# Mutating a minibinder against an ArsR family regulator

The surface this binder covers is a largely helical, hydrophobic stretch of an ArsR family transcriptional regulator from Actinomycetes, with charged side chains along its borders. The binder is a 66-residue miniprotein with three helices. All structures and binding effects described here come from computation, and none from measurement.

Target sequence: MPHSDSESSDERNDSGTIRAADPTRVFAALSDDTRWRLLQRLGLSPASASGLAGEFTVSRQAIAKHLSILEDCGLVTSERVGREVRFSAAGSRLSAVGRTLEAVGSGWDRRLAAVKKAAERPR

Starting binder sequence: DDFTLRMIKDVKKMIESREDKTPKTRAMIEQLDDLEYLYDKVKDDPELMELIKMRPFRIFIYLLSN

Backbone model:
């Protein structure tokens, strides 16, 4: 039963906690106009869901749903400050996400370069 | 314009608003300009359109973490 070379623990236990740097999940989470803008806004300063709802003129429920999606993939963190929950761009987690995206990005870069070359290849 | 072009333009504005202008950020602008050119060439191919989004997306994360 040697279907795991790197000790069976690797693919069951350790990865079960979170794959915050899963590029597919991160890309999907940011492929929404509102979530794209929310993360930009939170990159400037922390904010509460109520504050963001006012700034974006959308319901607090809609903002909370978007923040939950961003938090689940590791792009946003929250902490309680007094009685409110404050959200911010996930500093060190964003750095880890960035490193993972760079690791897979060379494959994307090669494919994109091939597309560019094909588009510029008249004979 | 759709969301893909907005991503490219948003990230260019983020780079241009920073105080640190480096060879890396200049290269990022050139890469984004290339993508605007390619956008019109590939906009009818969903798979290639997803590939186009990956560059501004990576730059966005880089800028937020640096």
């Amino acid at each position: 039963m040697p279907h795991s070379d790197s000790e069976s623990s690797d693919e069951r236990n350790d990865s079960g906690t979170i794959r915050a740097a899963d590029p597919t999940r991160v890309f999907a989470a940011l492929s929404d106009d509102t979530r794209w803008r929310l993360l930009q806004r939170l990159g400037l300063s922390p904010a509460s869901a109520s504050g963001l709802a006012g700034e974006f003129t959308v319901s607090r429920q809609a903002i909370a749903k978007h923040l939950s999606i961003l938090e689940d993939c590791g792009l946003v963190t929250s902490e309680r400050v007094g009685r409110e929950v404050r959200f911010s761009a996930a500093g060190s987690r964003l750095s880890a996400v960035g490193r993972t995206l760079e690791a897979v990005g060379s494959g994307w870069d090669r494919r994109l370069a091939a597309v560019k070359k094909a588009a510029e290849r008249p004979r | 314009d759709d969301f893909t072009l907005r991503m490219i333009k948003d990230v260019k504005k983020m780079i241009e608003s920073r105080e640190d202008k480096t060879p890396k950020t200049r290269a990022m602008i050139e890469q984004l300009d290339d993508l605007e050119y390619l956008y019109d060439k590939v906009k009818d191919d969903p798979e290639l359109m997803e590939l186009i989004k990956m560059r501004p997306f990576r730059i966005f994360i880089y800028l937020l973490s640096n």

The binder's first helix lies against target D33 and W36, and its second against target L112 and K116. Its third runs across the target's aromatic F27 and W108, the aliphatic L30, L39, L94, V97 and L101, and the acidic E102 and D109.

Each candidate carries one or more binder mutations and is compared with the baseline, the best design up to that point.

## R to K at position 6

Binder R6, in the first helix, forms a salt bridge with target D33. With lysine in its place, affinity probably sinks below the baseline.

K6 lies against target R37 instead. The positive charge survives, but the shorter side chain apparently fails to pair with D33 and ends up beside a like charge. The baseline keeps R6.

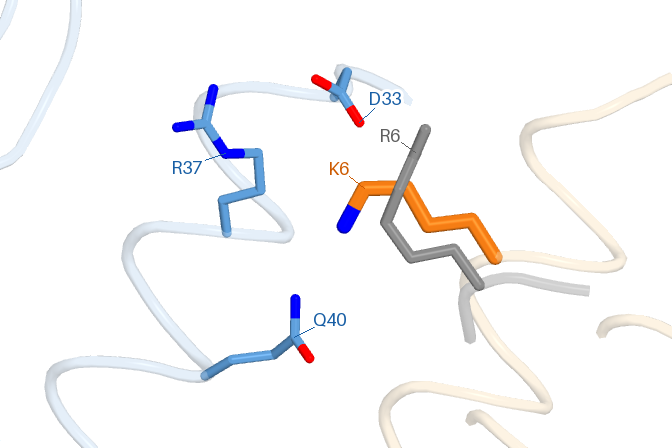
R to K at position 6 near target D33, R37 and Q40, with the old side chain gray, the new one orange and target residues blue. Each close-up shows one of several predicted models, with close polar atoms joined by dashes; the text goes by what most predictions agree on, which may be fewer bonds.

## F to I at position 57

Binder F57, in the third helix, rests on target V26, F27, L30 and L101. For the isoleucine variant, binding probably improves by a large margin.

I57 keeps only F27 and L30, while binder I61 gains target L75 and binder R58 lies closer against target E102. A compact hydrophobic side chain may let the helix seat better than the ring does, even though it touches less. This candidate becomes the baseline.

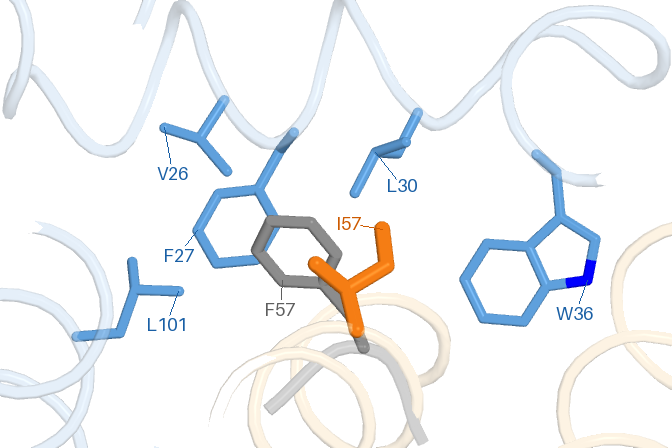
F to I at position 57, with target V26, F27, L30, W36 and L101.

## K to Q at position 53

Binder K53 only grazes target S31. Changing it to glutamine leaves an equally good binder, by prediction.

Q53 hydrogen-bonds to S31, but binder I61 loses target V97. A hydrogen bond at the edge may gain little because water satisfies the same groups. K53 stays.

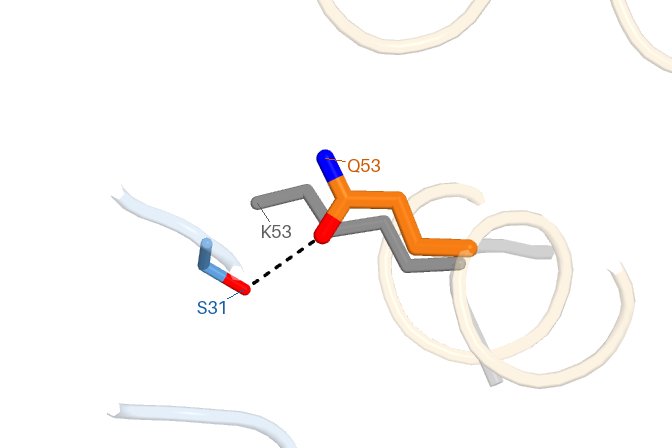
K to Q at position 53, beside target S31.

## L to A at position 64

Binder L64, near the end of the third helix, nestles against target L39 and L94. Taken on its own, alanine here appears to disfavor predicted binding.

A64 makes only faint contact with target A89 and L94. Its methyl group probably leaves hydrophobic surface uncovered, so the baseline retains leucine.

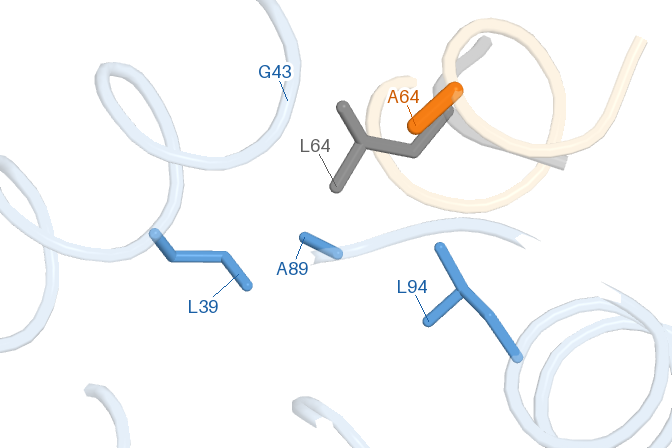
L to A at position 64, among target L39, G43, A89 and L94.

## F to R at position 3, M to Q at 54, R to K at 58, S to G at 65

Binder F3 covers target S31 through D33 and W36, M54 touches target F27 and W108, and S65 meets target L94 and S95. Binder R58 forms salt bridges with target E102 and D109 and a hydrogen bond to the G105 backbone. The four mutations render the binder far less potent in the prediction.

No reliable bound arrangement emerges. Lost hydrophobic contact and altered charge pairing could both contribute, but no single mutation can be blamed. The baseline stands.

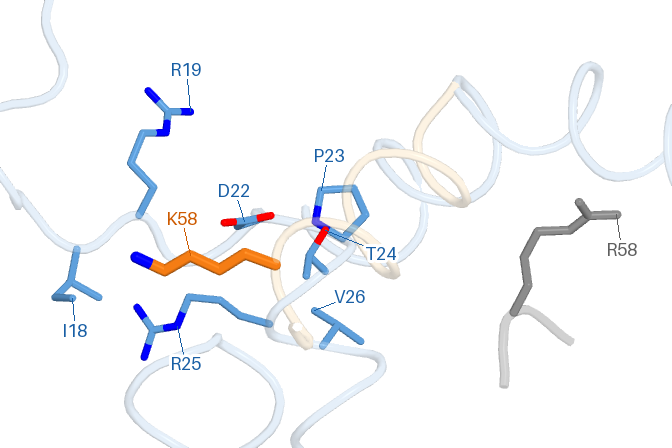
R to K at position 58, overlaid on the baseline pose, with target I18, R19 and D22 through V26.

## M to Q at position 7, L to F at 48, L to A at 51, I to F at 61

Binder M7 touches target W36, L48 touches target V115, and L51 lies on target W108, R111 and L112. Binder I61 sits among target L75, L94, V97 and L101. This variant's affinity probably falls below the baseline.

Q7 adds a hydrogen bond to the target L30 backbone, F48 gains R111 as A51 loses it, and F61 spreads to V26, L30 and G98. Binder I57 loses target L30, which may signal crowding by the new ring, though the added contacts leave the decline hard to explain. Nothing is carried forward.

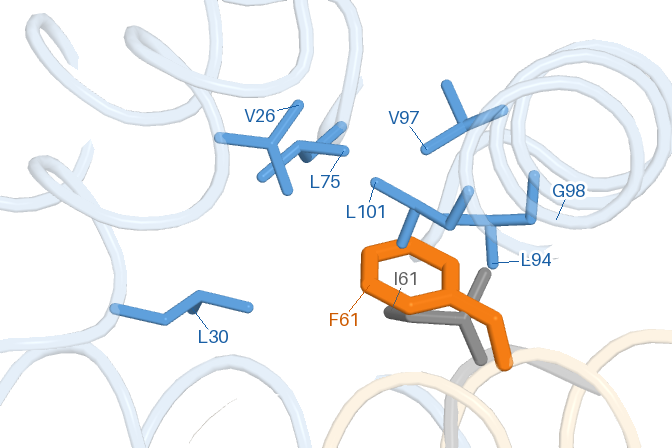
I to F at position 61, with target V26, L30, L75, L94, V97, G98 and L101.

## F to Y at position 3, I to F at 52, I to H at 57, F to L at 60

Binder F3 and F60 both contact target W36, and F60 also reaches L39 and Q40. Binder I52 brushes target L112, while I57 rests on target F27 and L30. With all four mutated, binding probably deteriorates sharply.

The modelled complex is too uncertain to read. A polar histidine in a hydrophobic site and the loss of the ring at 60 are plausible causes, neither tested alone. The baseline is unchanged.

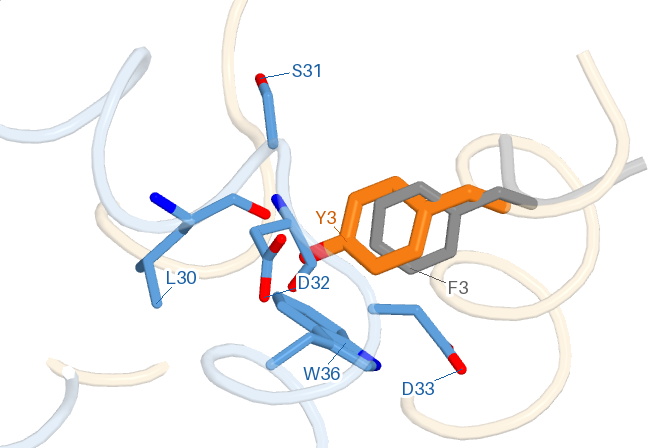
F to Y at position 3, overlaid on the baseline pose, with target L30 through D33 and W36.

## L to I at position 51, I to V at 52, K to L at 53, I to L at 57

Binder L51 lies on target W108, R111 and L112, and I57 on target F27 and L30. Binder I52 and K53 skim target L112 and S31, respectively. These mutations leave a much weaker predicted binder.

I51 and V52 keep the same partners, and L53 meets F27. L57 trades L30 for V26 and L101, which F57 also touched, and binder F3 slips off target D32 and D33. Shape at 57 may therefore matter beyond hydrophobicity, although the other mutations confound that inference. The candidate is dropped.

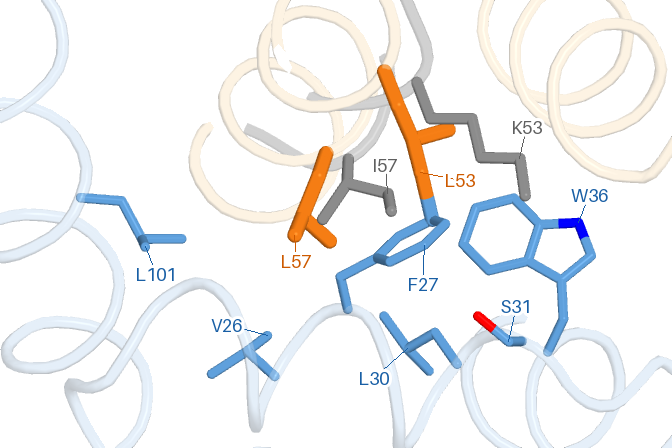
I to L at position 57 and K to L at 53, with target V26, F27, L30, S31, W36 and L101.

## M to L at position 54

Binder M54 touches target F27 and W108. Taken on its own, leucine here appears binding-neutral in the model.

L54 reaches both rings, although binder R58 loses its hydrogen bond to target G105. Either hydrophobic side chain seems adequate, and the baseline keeps methionine.

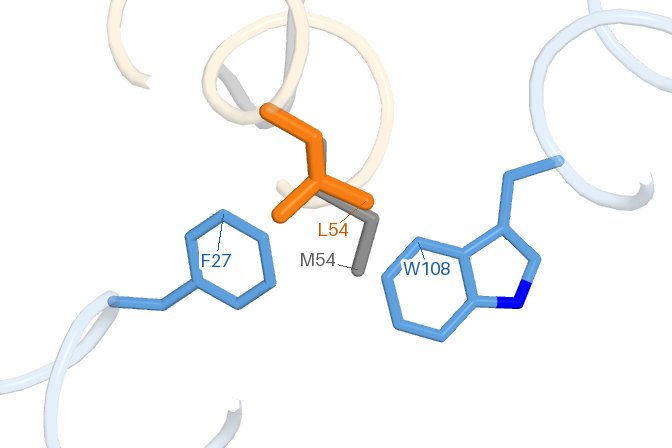
M to L at position 54, with target F27 and W108.

## D to M at position 10, L to I at 38, R to D at 58, F to E at 60

Binder D10 hydrogen-bonds to target W36 and Q40, and L38 touches target V115 and K116. Binder R58 pairs with target E102 and D109, while F60 lies on target W36, L39 and Q40. The mutations are predicted to render the binder far less potent.

No placement on the target is convincing. Likely liabilities include an acid facing acids at 58 and a charge against hydrophobic surface at 60. None of the four is kept.

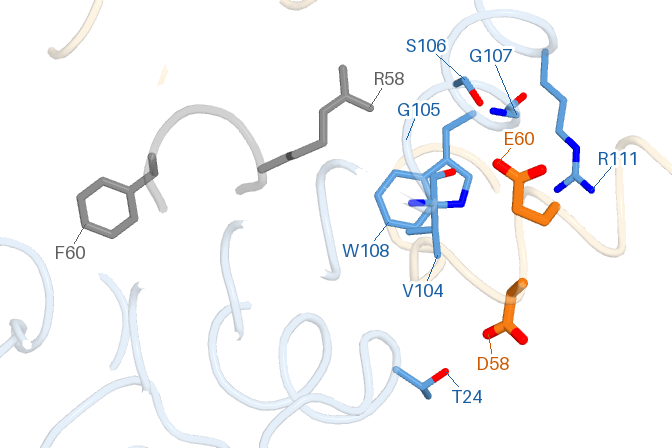
R to D at position 58 and F to E at 60, overlaid on the baseline pose, with target T24, V104 through W108 and R111.

## L to M at position 35, E to A at 50, L to A at 51, M to L at 54

Binder L35 touches target L112, and E50 has no persistent partner. Binder L51 lies on target W108, R111 and L112, and M54 on target F27 and W108. This variant's affinity probably rises above the baseline.

M35 keeps L112, A50 gains F27, A51 keeps W108 and L112, and L54 keeps only F27. In the second helix, binder Y37 gains target K116 and A119, and binder L38 gains target L112. Smaller side chains may let the helices settle closer. Leucine at 54 was neutral alone and alanine at 51 also appeared in a poorer candidate, so credit belongs to the combination. All four enter the baseline.

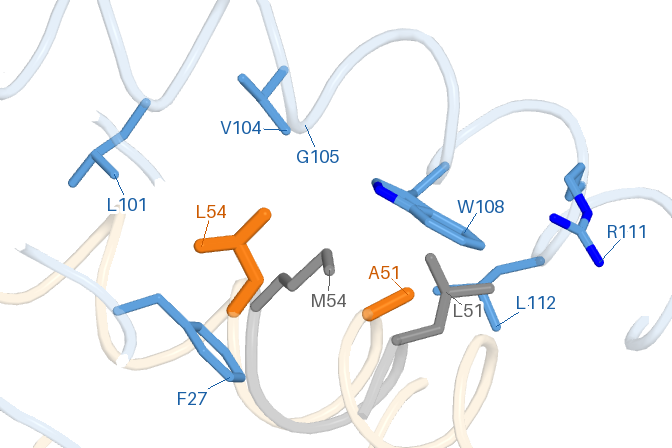
L to A at position 51 and M to L at 54, with target F27, L101, V104, G105, W108, R111 and L112.

## F to Y at position 3, D to E at 10, L to V at 38, L to S at 54

Binder F3 and D10 both engage target W36. Binder L38 now lies on target L112, V115 and K116, and L54 on target F27. For this variant, binding probably deteriorates greatly.

The model finds no trustworthy complex. Shortening 38 and making 54 polar could strip away hydrophobic contact, but the individual effects are unresolved. The baseline holds.

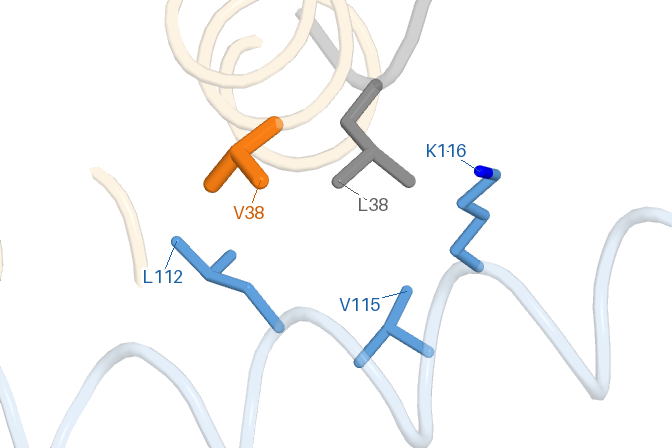
L to V at position 38, overlaid on the baseline pose, with target L112, V115 and K116.

## A to G at position 51

Binder A51 sits against target W108 and L112. Glycine leaves a binder predicted to be about equally good.

G51 hardly reaches either, but binder L54 regains target W108 and the backbone of binder E47 hydrogen-bonds to it. These neighbors may compensate for the missing methyl group. Alanine stays.

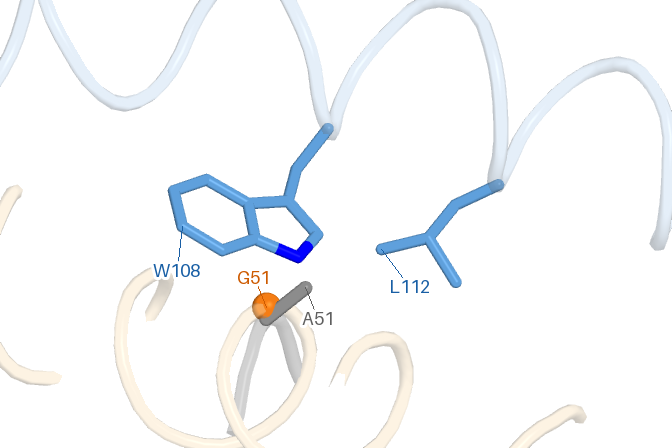
A to G at position 51, beside target W108 and L112.

## F to W at position 3, R to A at 6, L to F at 48, L to N at 64

Binder F3 covers target S31 through D33 and W36, and R6 pairs with target D33. Binder L48 touches target W108, R111 and L112, and L64 touches target L39 and L94. Together, the mutations appear to disfavor computed binding.

W3 shifts to F27 and S31, A6 has no lasting contact, F48 trades W108 for V115, and N64 meets only G43. The decline fits the earlier single mutations at 6 and 64, though each one's share here is unknown. The baseline remains.

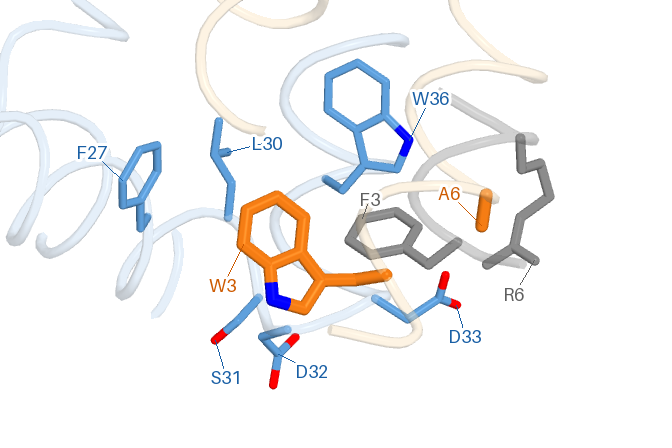
F to W at position 3 and R to A at 6, with target F27, L30 through D33 and W36.

## R to D at position 58

Binder R58 lies along target L101 and G105, hydrogen-bonds to the G105 backbone, and forms salt bridges with target E102 and D109. Aspartate renders the binder far less potent, by prediction.

This mutation alone is enough to leave no credible bound model. A short, negative side chain cannot replace those bonds and probably repels both acids. R58 is retained.

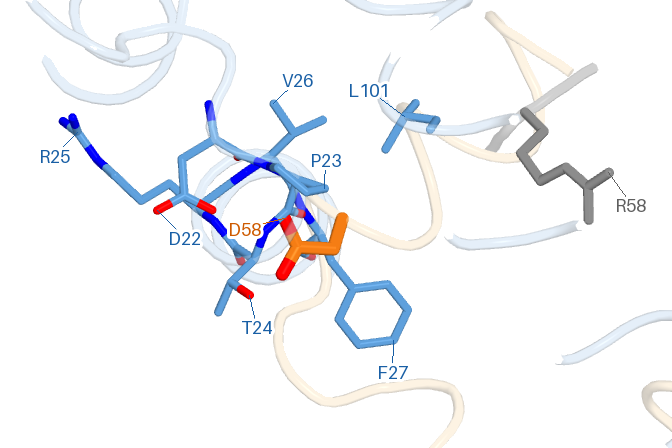
R to D at position 58, overlaid on the baseline pose, with target D22 through F27 and L101.

## A to P at position 50

Binder A50 touches target F27. The proline variant's affinity probably stays level with the baseline.

P50 preserves that contact. Proline often disrupts helices, but may be tolerated this near the start of one. The baseline keeps alanine.

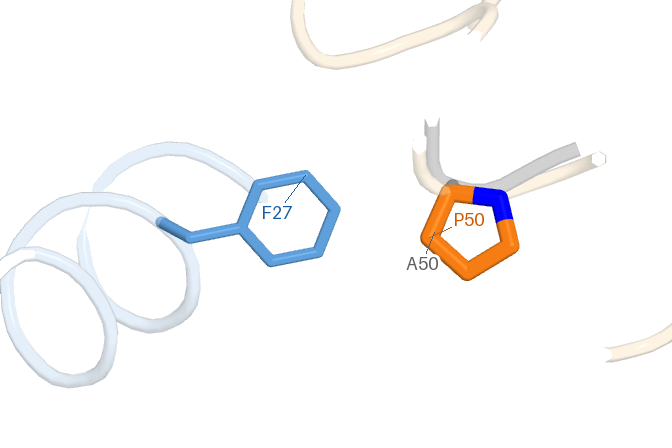
A to P at position 50, beside target F27.

## D to R at position 10, D to S at 34, R to F at 55, I to A at 61

Binder D10 hydrogen-bonds to target W36 and Q40. Binder D34 and R55 form salt bridges with target K116 and D109, respectively, and I61 sits on target L94, V97 and L101. For this variant, binding probably deteriorates severely.

Its position on the target cannot be modelled with confidence. Removing charge pairs while shrinking a hydrophobic side chain offers several possible causes, which this candidate cannot separate. It is set aside.

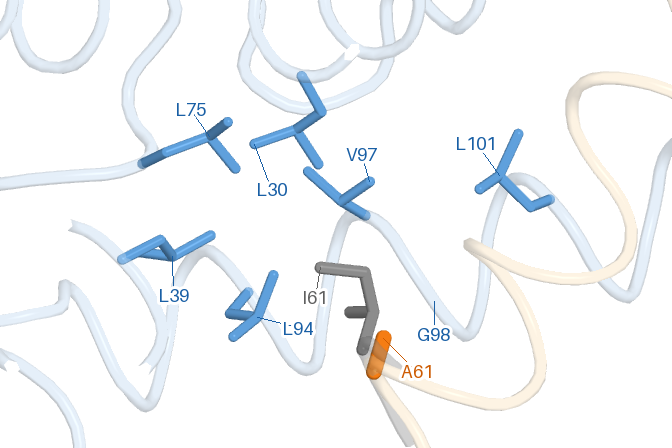
I to A at position 61, with target L30, L39, L75, L94, V97, G98 and L101.

## What this target wants from a binder

The best design combines F to I at position 57 with L to M at 35, E to A at 50, L to A at 51 and M to L at 54. It is predicted to bind far better than the start, with a confidently modelled interface.

Final binder sequence: DDFTLRMIKDVKKMIESREDKTPKTRAMIEQLDDMEYLYDKVKDDPELMAAIKLRPIRIFIYLLSN

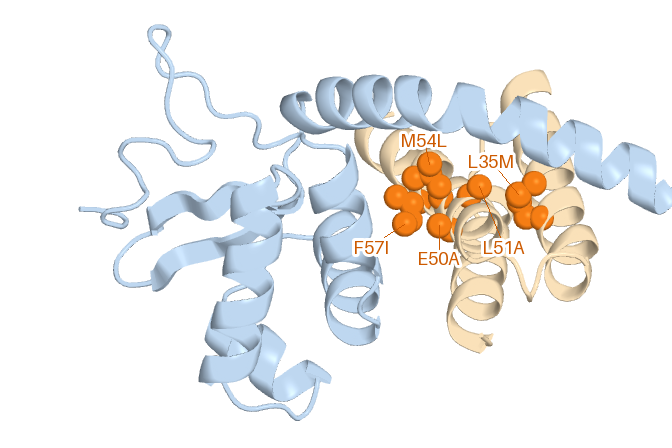
The whole final complex, with the target pale blue, the binder pale orange and side chains that differ from the start as orange spheres.

The binder's third helix carries much of the interface. The clearest evidence favors isoleucine at 57 against target F27 and L30, arginine at 58 facing target E102 and D109, and leucine at 64 against target L39 and L94. In the first helix, the predictions favor arginine at 6, paired with target D33.

Binder F3, D10 and F60 around target W36, L38 and I61 on hydrophobic surface, and the D34 and R55 salt bridges also seem worth preserving, although they were mutated only in groups. Small residues suit 50 and 51 in the final combination, methionine or leucine serves at 54, and lysine or glutamine at 53.

The predictions argue against an acid at 58, the original aromatic ring at 57, lysine at 6 and a truncated side chain at 64. Overall, they favor well-fitted hydrophobic side chains flanked by complementary charges over added bulk.